# Reshaping a Two-Helix Binder Around a Mixed Protein Surface

Some binding sites ask for one kind of chemistry. This one asks for several at once: a greasy patch lined with aliphatic and aromatic side chains, an acidic edge, and polar loops rich in glycine. A binder has to bury oil against oil, set positive charge near negative, and satisfy polar groups, all from the same pair of helices.

The target is a bacterial gamma-glutamylcyclotransferase, and the binder is an 82-residue minibinder. Every structure and every outcome described here is computed, not measured at the bench.

Target sequence: MERLFIYGTLQPGGPNEHVLTAIGGEWEPAVIKGNLMEAGWGASMGYPGLILDDRGNDVQGHVFASSNLSAKWADLDAFEGEEYERIVAPVTLLTGEQVQAHVYVLRA

Starting binder sequence: SSKQIVKILRAFIRHGKYQIYIAREEPEKLSKEKLLRVLKFYKEKAEEFFELAKELGNEELEEELEELKEEAEEAIKEVEAQ

Computed backbone of the complex, before any changes:
Amino acid sequence: MERLFIYGTLQPGGPNEHVLTAIGGEWEPAVIKGNLMEAGWGASMGYPGLILDDRGNDVQGHVFASSNLSAKWADLDAFEGEEYERIVAPVTLLTGEQVQAHVYVLRA
Amino acid sequence: SSKQIVKILRAFIRHGKYQIYIAREEPEKLSKEKLLRVLKFYKEKAEEFFELAKELGNEELEEELEELKEEAEEAIKEVEAQ
């Protein structure tokens, strides 16, 4: 069982959600510490990138948990592309429980 | 910073081209309604991001975003005709 923190267009209802729904798994609301960079403003969804910062803001998102992720990391890395890097970081579930999850962050 | 925004715009373009490819070459993966919703998202955001690329003075992104918008418009027409 592996975990991926999702904060952007891959979320349920988002324009790229089908990339993850094809893998199959479970969603839980969660937060990660960092700063969200978005191209786009207003009420509609922008196009975000994340920079982690343990002293930063609570960035709202979801944990996607799936036993199928281990077989799909290469495909997901290819979709996200070189502008992003996948790392492991602590994420806080709504229950208050802290778990480790993969997350795509803007490559420095 | 503007470097971070440029990275986001490049990712947006690549993701948009991917979704246009899906709509044209693998349309059975999604319902017609969902294909149109995705394509319209990329068309409308490409228009918005074109103005952002102009503000950044990035002519390469301007050209790529205009092309993406046009490709999304064509794909929308193709899906609507199905």
């Amino acid at each position: 069982m592996e975990r991926l923190f999702i904060y952007g267009t891959l979320q349920p209802g988002g324009p790229n959600e089908h990339v993850l729904t094809a893998i199959g798994g479970e969603w839980e609301p969660a937060v990660i510490k960092g700063n969200l960079m978005e191209a786009g403003w207003g009420a509609s969804m922008g196009y975000p990138g994340l920079i982690l910062d343990d002293r930063g803001n609570d960035v709202q998102g979801h944990v996607f948990a799936s036993s199928n992720l281990s077989a799909k990391w290469a495909d997901l890395d290819a979709f996200e592309g070189e502008e992003y890097e996948r790392i492991v970081a602590p994420v806080t579930l709504l229950t208050g429980e802290q778990v480790q999850a993969h997350v795509y962050v803007l490559r420095a | 910073s503007s470097k971070q925004i440029v990275k986001i715009l490049r990712a947006f373009i690549r993701h948009g081209k991917y979704q246009i490819y899906i709509a044209r070459e693998e349309p059975e993966k999604l319902s017609k309604e969902k294909l149109l919703r995705v394509l319209k998202f990329y068309k409308e955001k490409a228009e918005e991001f074109f103005e952002l690329a102009k503000e950044l003075g990035n002519e390469e992104l301007e050209e790529e975003l205009e092309e993406l918008k046009e490709e999304a418009e064509e794909a929308i027409k193709e899906v609507e005709a199905q």

In the starting model, helix 1 of the binder lays Q4 and I8 near target residues M37, I51 and L106, while K7, R10 and R14 approach the acidic E83. Further along, H15 and Y18 meet F79, and Q19 reaches N16 and H18. Helix 2 adds F41, Y42, K45 and F49 around Y47 and the neighboring loops. This starting design is the first lead, and each mutant is compared with whichever design leads at the time.

## 1. F41P + L52Y

Both mutations fall in helix 2 of the binder. F41 packs against P15 and Y47 of the target, while L52 only grazes A39. The F41P + L52Y mutant is set against the current lead, and its predicted binding is far inferior. The model no longer finds a dependable placement for the binder, so no new contacts can be read. Proline is a poor fit inside a helix and also removes an aromatic ring, which probably contributes, though L52Y may share the blame. The lead stays as it is.

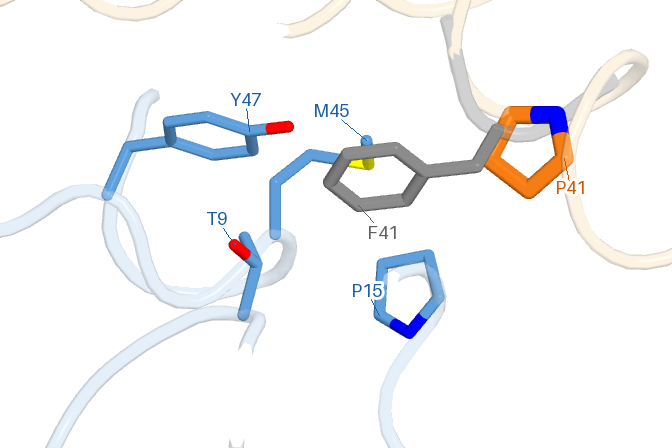
The F41P mutation near target residues T9, P15, M45 and Y47, with the old side chain in gray, the new one in orange and the target in blue. Throughout, dashed lines are the polar contacts of just the one model drawn; some don't hold up in repeat predictions, and the text doesn't count them.

## 2. S1H + L30F

S1 sits at the start of the binder chain and makes only slight contact with M37. L30, in the loop between the helices, packs on H18 of the target. Applied together, S1H + L30F is predicted to be strongly detrimental to binding. The binder's position becomes uncertain in the model. Phenylalanine is bulkier than leucine and may crowd the loop, but the pair is not separated, so this remains a guess. Neither mutation is kept.

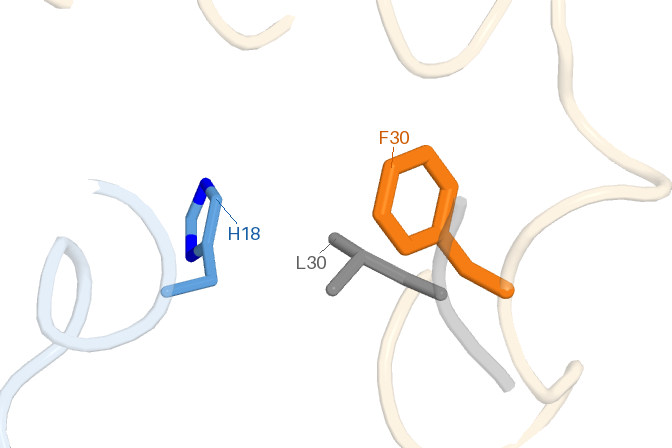
The L30F mutation beside target residue H18, with the mutant laid onto the earlier design's pose.

## 3. R14A + V38Y

R14, in helix 1, hydrogen-bonds to the backbone of E80, packs on G81 and forms a salt bridge with E83. V38, in helix 2, lightly touches P15 and H18. The R14A + V38Y mutant is likely to bind the target far less avidly than the current lead. Again the model offers no trustworthy pose. Alanine carries no charge to pair with E83, a likely part of the loss, although the larger ring at position 38 could matter too. The lead is unchanged.

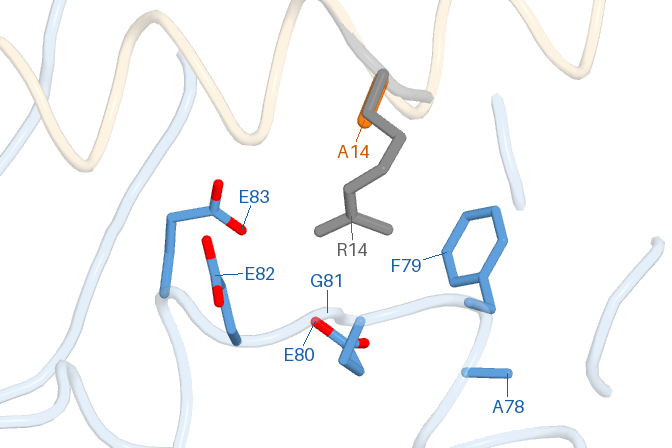
The R14A mutation near target residues A78, F79, E80, G81, E82 and E83, with the mutant laid onto the earlier design's pose.

## 4. Q4F

This mutant carries a single mutation. Q4, near the start of helix 1, packs on I51 and L106, two greasy target residues. After Q4F, the binder is predicted to hold on to the target much more loosely than the current lead does. The placement is no longer reliable, so the contacts cannot explain the result. On size and polarity alone, phenylalanine looks suited to this greasy neighborhood, which makes the outcome a useful caution. Q4 stays for now.

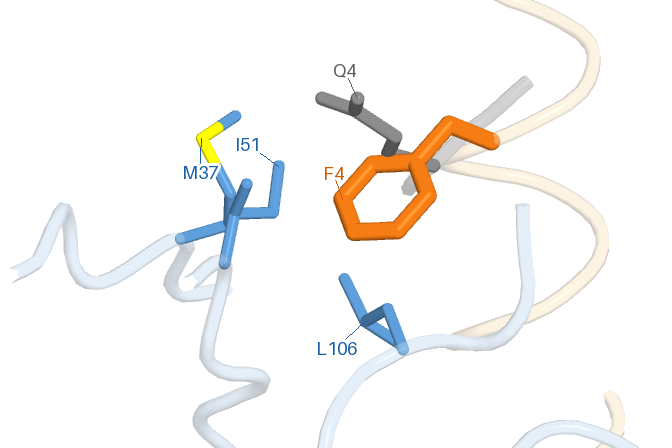
The Q4F mutation near target residues M37, I51 and L106, with the mutant laid onto the earlier design's pose.

## 5. K7V + E48Y

K7, in helix 1, packs on E83 and hydrogen-bonds to the backbone of R107 and A108. E48, in helix 2, skims G40 and W41. The K7V + E48Y mutant is set against the current lead, and its modelled binding is far inferior, with no settled pose. Valine can neither carry positive charge nor make those side-chain hydrogen bonds, so its loss of polarity plausibly hurts. The effect of E48Y is not isolated. Both original residues remain.

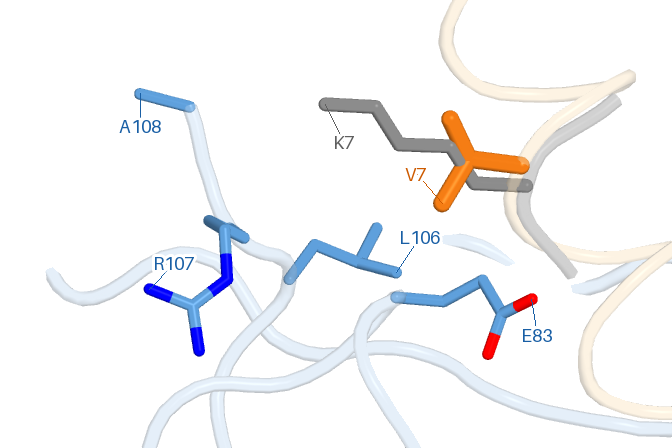
The K7V mutation near target residues E83, L106, R107 and A108, with the mutant laid onto the earlier design's pose.

## 6. Q19N

Q19 lies toward the end of helix 1 and hydrogen-bonds to N16 and H18 of the target. Asparagine keeps the same amide group on a shorter side chain. Applied to this binder, Q19N is predicted to be beneficial for binding the target. N19 keeps both hydrogen bonds. Elsewhere, I5 and I8 of the binder now pack on A39, while Q4 loses I51. These shifts do not clearly explain the gain. Q19N is carried forward in the new lead.

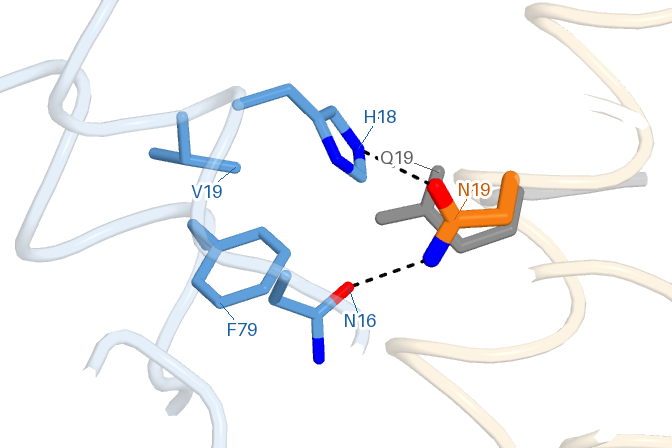
The Q19N mutation near target residues N16, H18, V19 and F79.

## 7. I8E + F49Y

I8, in the middle of helix 1's contact face, packs on M37, A39, Y47, G49 and L106. F49, in helix 2, packs on A39, G40 and Y47. The I8E + F49Y mutant is likely to bind the target far less avidly than the current lead. E8 keeps A39 and hydrogen-bonds to the backbone of G49, but the rest of its greasy contacts vanish. Y49 moves to M45, and K45 loses its hydrogen bonds. Placing a charged side chain in an oily patch is a likely cost, though F49Y changes contacts as well. The lead keeps I8 and F49.

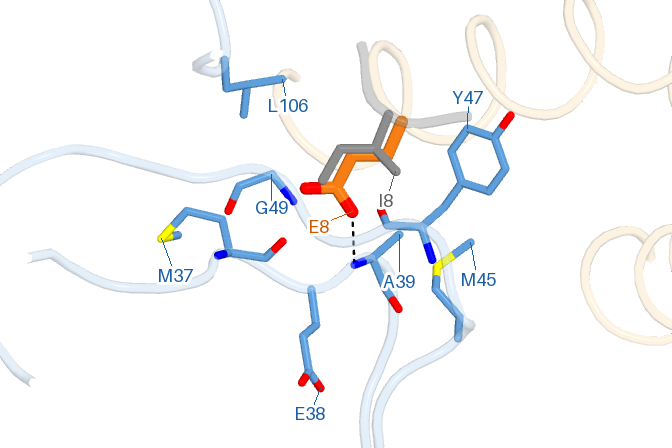
The I8E mutation near target residues M37, E38, A39, M45, Y47, G49 and L106.

## 8. I8R + R10K

Position 8 changes again, this time to a positive charge, while R10, which packs on E83, becomes lysine. I8 still has its broad set of greasy contacts in the lead. After I8R + R10K, the binder is expected to hold on to the target more loosely than the current lead does. R8 packs on M37 and L106 and hydrogen-bonds to the backbone of M37 and Y47, but loses A39 and G49. K10 still packs on E83. The charge at position 8 probably suits the greasy surface poorly. Neither mutation is adopted.

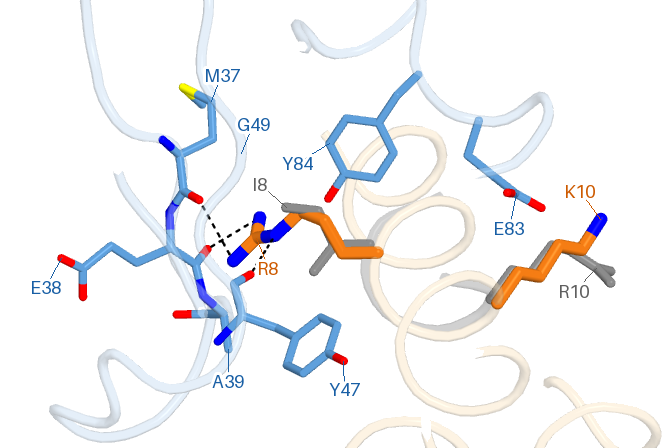
The I8R and R10K mutations near target residues M37, E38, A39, Y47, G49, E83 and Y84.

## 9. Q4F + I5F

Q4F returns, now in the Q19N background and beside a second mutation. In the current lead, Q4 packs on L106 and I5 on A39. The Q4F + I5F mutant is set against that lead, and its binding is predicted to be superior. F4 packs on M37, I51 and L106, while F5 packs on M37 and E38. Two large, greasy rings likely cover more of this apolar patch. Whether the different result for Q4F comes from I5F or Q19N is not resolved. Both new mutations join the lead.

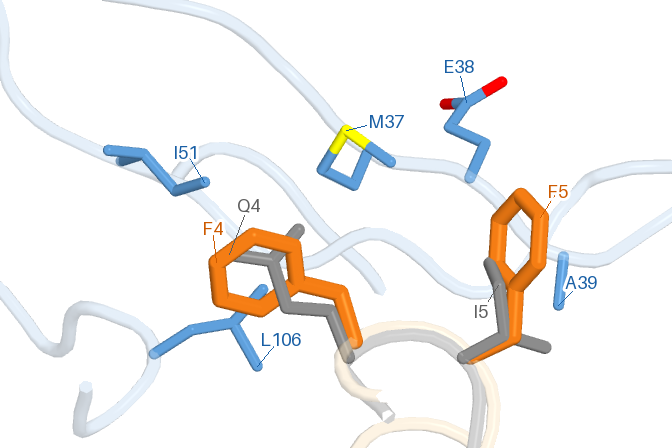
The Q4F and I5F mutations near target residues M37, E38, A39, I51 and L106.

## 10. K45Q + E48R

Both positions are in helix 2. K45 hydrogen-bonds to S44 and to the backbone of M45, while E48 packs on W41 and hydrogen-bonds to its backbone. Applied to this binder, K45Q + E48R is predicted to be detrimental to binding the target. Q45 and R48 both pack on M45, but the hydrogen bonds from these positions are gone. Losing that polar anchoring is a reasonable explanation, without saying which mutation matters more. The lead retains K45 and E48.

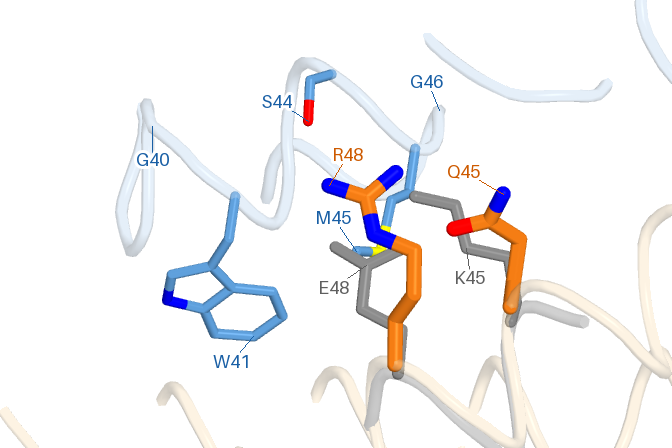
The K45Q and E48R mutations near target residues G40, W41, S44, M45 and G46.

## 11. L9F + E51D

L9, in helix 1, makes only slight contact with A39. E51, in helix 2, packs on W41. The L9F + E51D mutant is likely to bind the target far less avidly than the current lead. F9 now packs on W41, but D51 has no steady contact with the target, and I8 loses M37 and G49. The larger ring at position 9 may disturb its surroundings, while aspartate's shorter side chain may no longer reach W41. The lead is left alone.

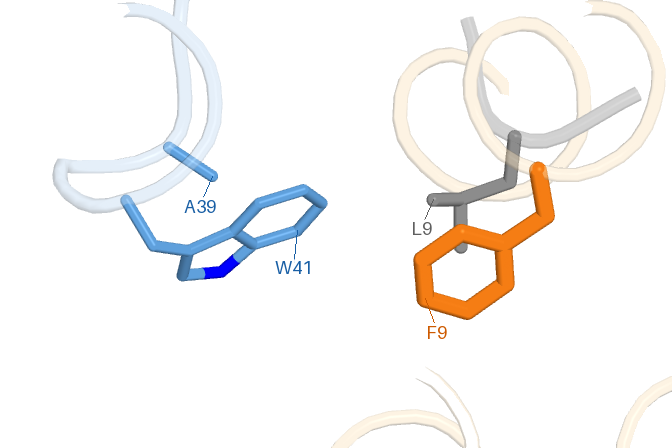
The L9F mutation near target residues A39 and W41.

## 12. F5T + L52V

F5, a recent arrival in helix 1, packs on M37 and E38. L52, in helix 2, packs on A39. After F5T + L52V, the binder is modelled as holding on to the target more loosely than the current lead does. T5 hydrogen-bonds to E38 and packs on W41, and V52 also packs on W41. K45 loses its hydrogen bonds, and I8 loses M37. Both replacements are smaller, so reduced greasy coverage is a plausible cause. F5 and L52 stay.

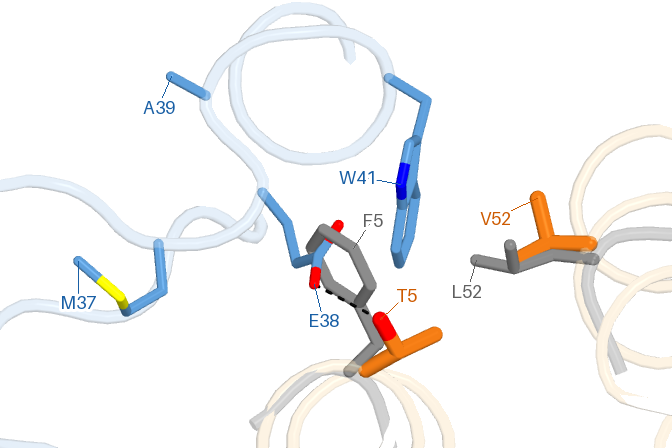
The F5T and L52V mutations near target residues M37, E38, A39 and W41.

## 13. I22F + R37W

Neither I22, in helix 1, nor R37, in helix 2, has a steady contact with the target. The mutations put aromatic rings at both positions. The I22F + R37W mutant is set against the current lead, and its predicted binding is superior. F22 packs on H18, and W37 packs on G14 and P15. V38 also gains P15, while F5 trades E38 for A39. Large aromatic side chains probably extend the contact surface here, though the two contributions are not separated. Both mutations are carried forward.

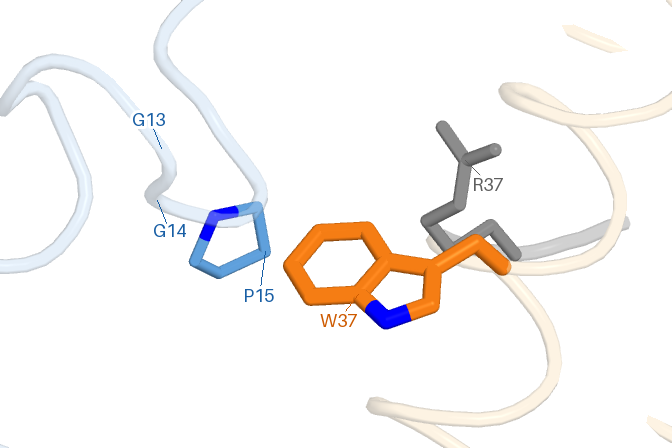
The R37W mutation near target residues G13, G14 and P15.

## 14. R10E + H15M

Both positions are in helix 1. R10 packs on E83, while H15 hydrogen-bonds to Y47 and to the backbone of F79 and packs on both residues. Applied to this binder, R10E + H15M is predicted to be severely detrimental to binding. The model loses any reliable pose. Glutamate would bring negative charge toward the target's own acidic E83, and methionine cannot replace histidine's side-chain hydrogen bonds, so either change could contribute. The lead keeps R10 and H15.

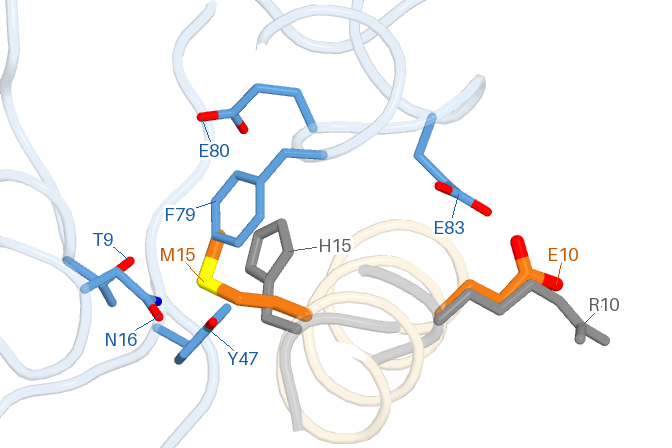
The R10E and H15M mutations near target residues T9, N16, Y47, F79, E80 and E83, with the mutant laid onto the earlier design's pose.

## 15. Y18R + L52I

Y18, in helix 1, packs on V19 and F79. L52, in helix 2, now packs on W41. The Y18R + L52I mutant is likely to bind the target far less avidly than the current lead. R18 still packs on F79 but loses V19, while I52 keeps W41. Elsewhere, I8 loses P48 and E51 loses W41. Exchanging an aromatic ring for a charged chain is a plausible weakness, but L52I is not tested alone. Neither mutation is kept.

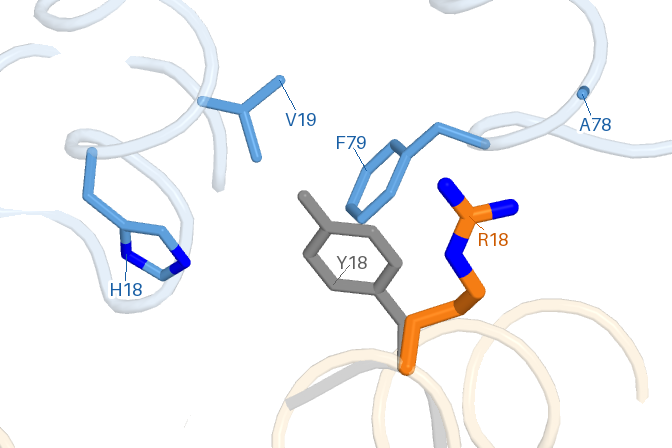
The Y18R mutation near target residues H18, V19, A78 and F79.

## 16. F5Y + F49E

F5 packs on A39 from helix 1, and F49 packs on A39, G40 and Y47 from helix 2. After F5Y + F49E, the binder is predicted to hold on to the target more loosely than the current lead does. Y5 keeps its contact with A39, whereas E49 has no steady target contact. K45 and E48 also lose hydrogen bonds to the target's backbone. Replacing a greasy ring with a charged side chain probably costs packing at position 49. The lead remains in place.

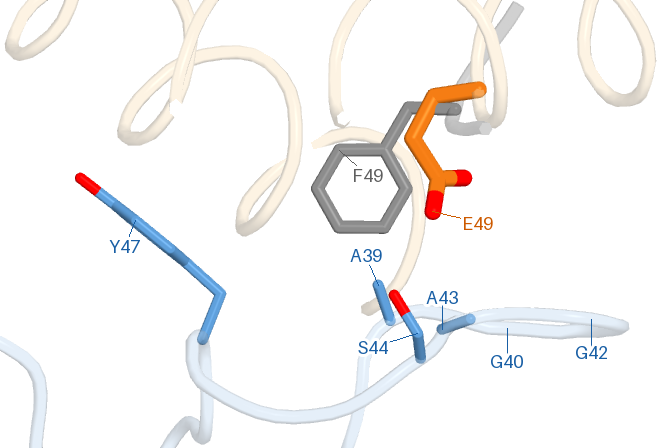
The F49E mutation near target residues A39, G40, G42, A43, S44 and Y47.

## 17. V38A + Y42F

V38 packs on P15, while Y42 hydrogen-bonds to N16 and Y47 and packs on Y47. Both are in helix 2. The V38A + Y42F mutant is set against the current lead, and its computed binding is far inferior. A38 only brushes P15. F42 packs on N16 and Y47 but makes no hydrogen bonds, and K34 gains a salt bridge with E17. Phenylalanine lacks tyrosine's hydroxyl group, so lost polarity may matter, alongside the smaller side chain at 38. Neither mutation is adopted.

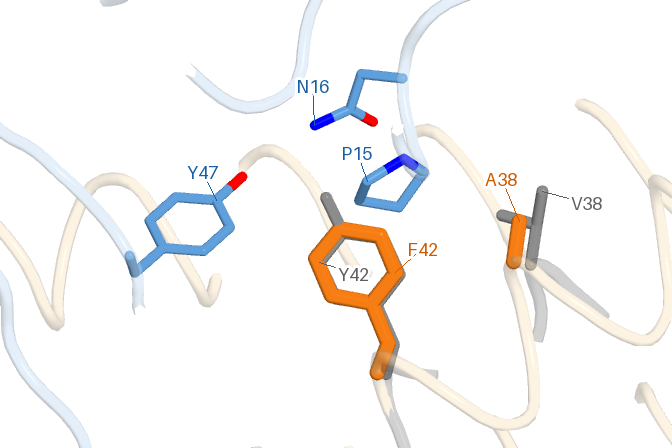
The V38A and Y42F mutations near target residues P15, N16 and Y47.

## The overall best design

The lead from trial 13 is the overall best. It carries Q4F, I5F, Q19N, I22F and R37W, and is predicted to bind far better than the starting design.

Final binder sequence: SSKFFVKILRAFIRHGKYNIYFAREEPEKLSKEKLLWVLKFYKEKAEEFFELAKELGNEELEEELEELKEEAEEAIKEVEAQ

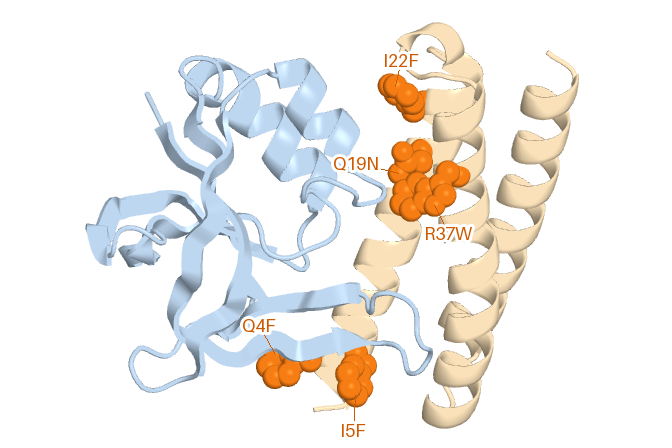
The whole final complex, with the target in pale blue, the binder in pale orange and the side chains that differ from the start shown as orange spheres.

## What this target wants from a binder

The predictions favor a greasy stripe on helix 1. Positions 4 and 5 do well as phenylalanine together, but Q4F alone fails in the starting design, so context matters. Position 8 favors isoleucine: both mutants with a charge there do worse, though each carries a second mutation.

Beside that stripe, the target's E83 calls for positive charge. K7, R10 and R14 supply it, and the predictions give no support to removing or reversing it. H15, Y18 and N19 then serve the region around Y47, F79, N16 and H18 with a mix of aromatic surface and hydrogen bonding.

On helix 2, aromatic residues at 37, 41 and 49 cover P15 and Y47 between them, while Y42 adds both a ring and hydrogen bonds. K45 and E48 provide polar anchoring around S44, M45 and W41. L52 stays best as leucine among the variants tried, but every test there includes another mutation.

The things to avoid are charge within the greasy patch, loss of positive charge beside E83, and proline within helix 2. Most of these lessons come from paired mutations, so they are best treated as predicted tendencies to test one position at a time.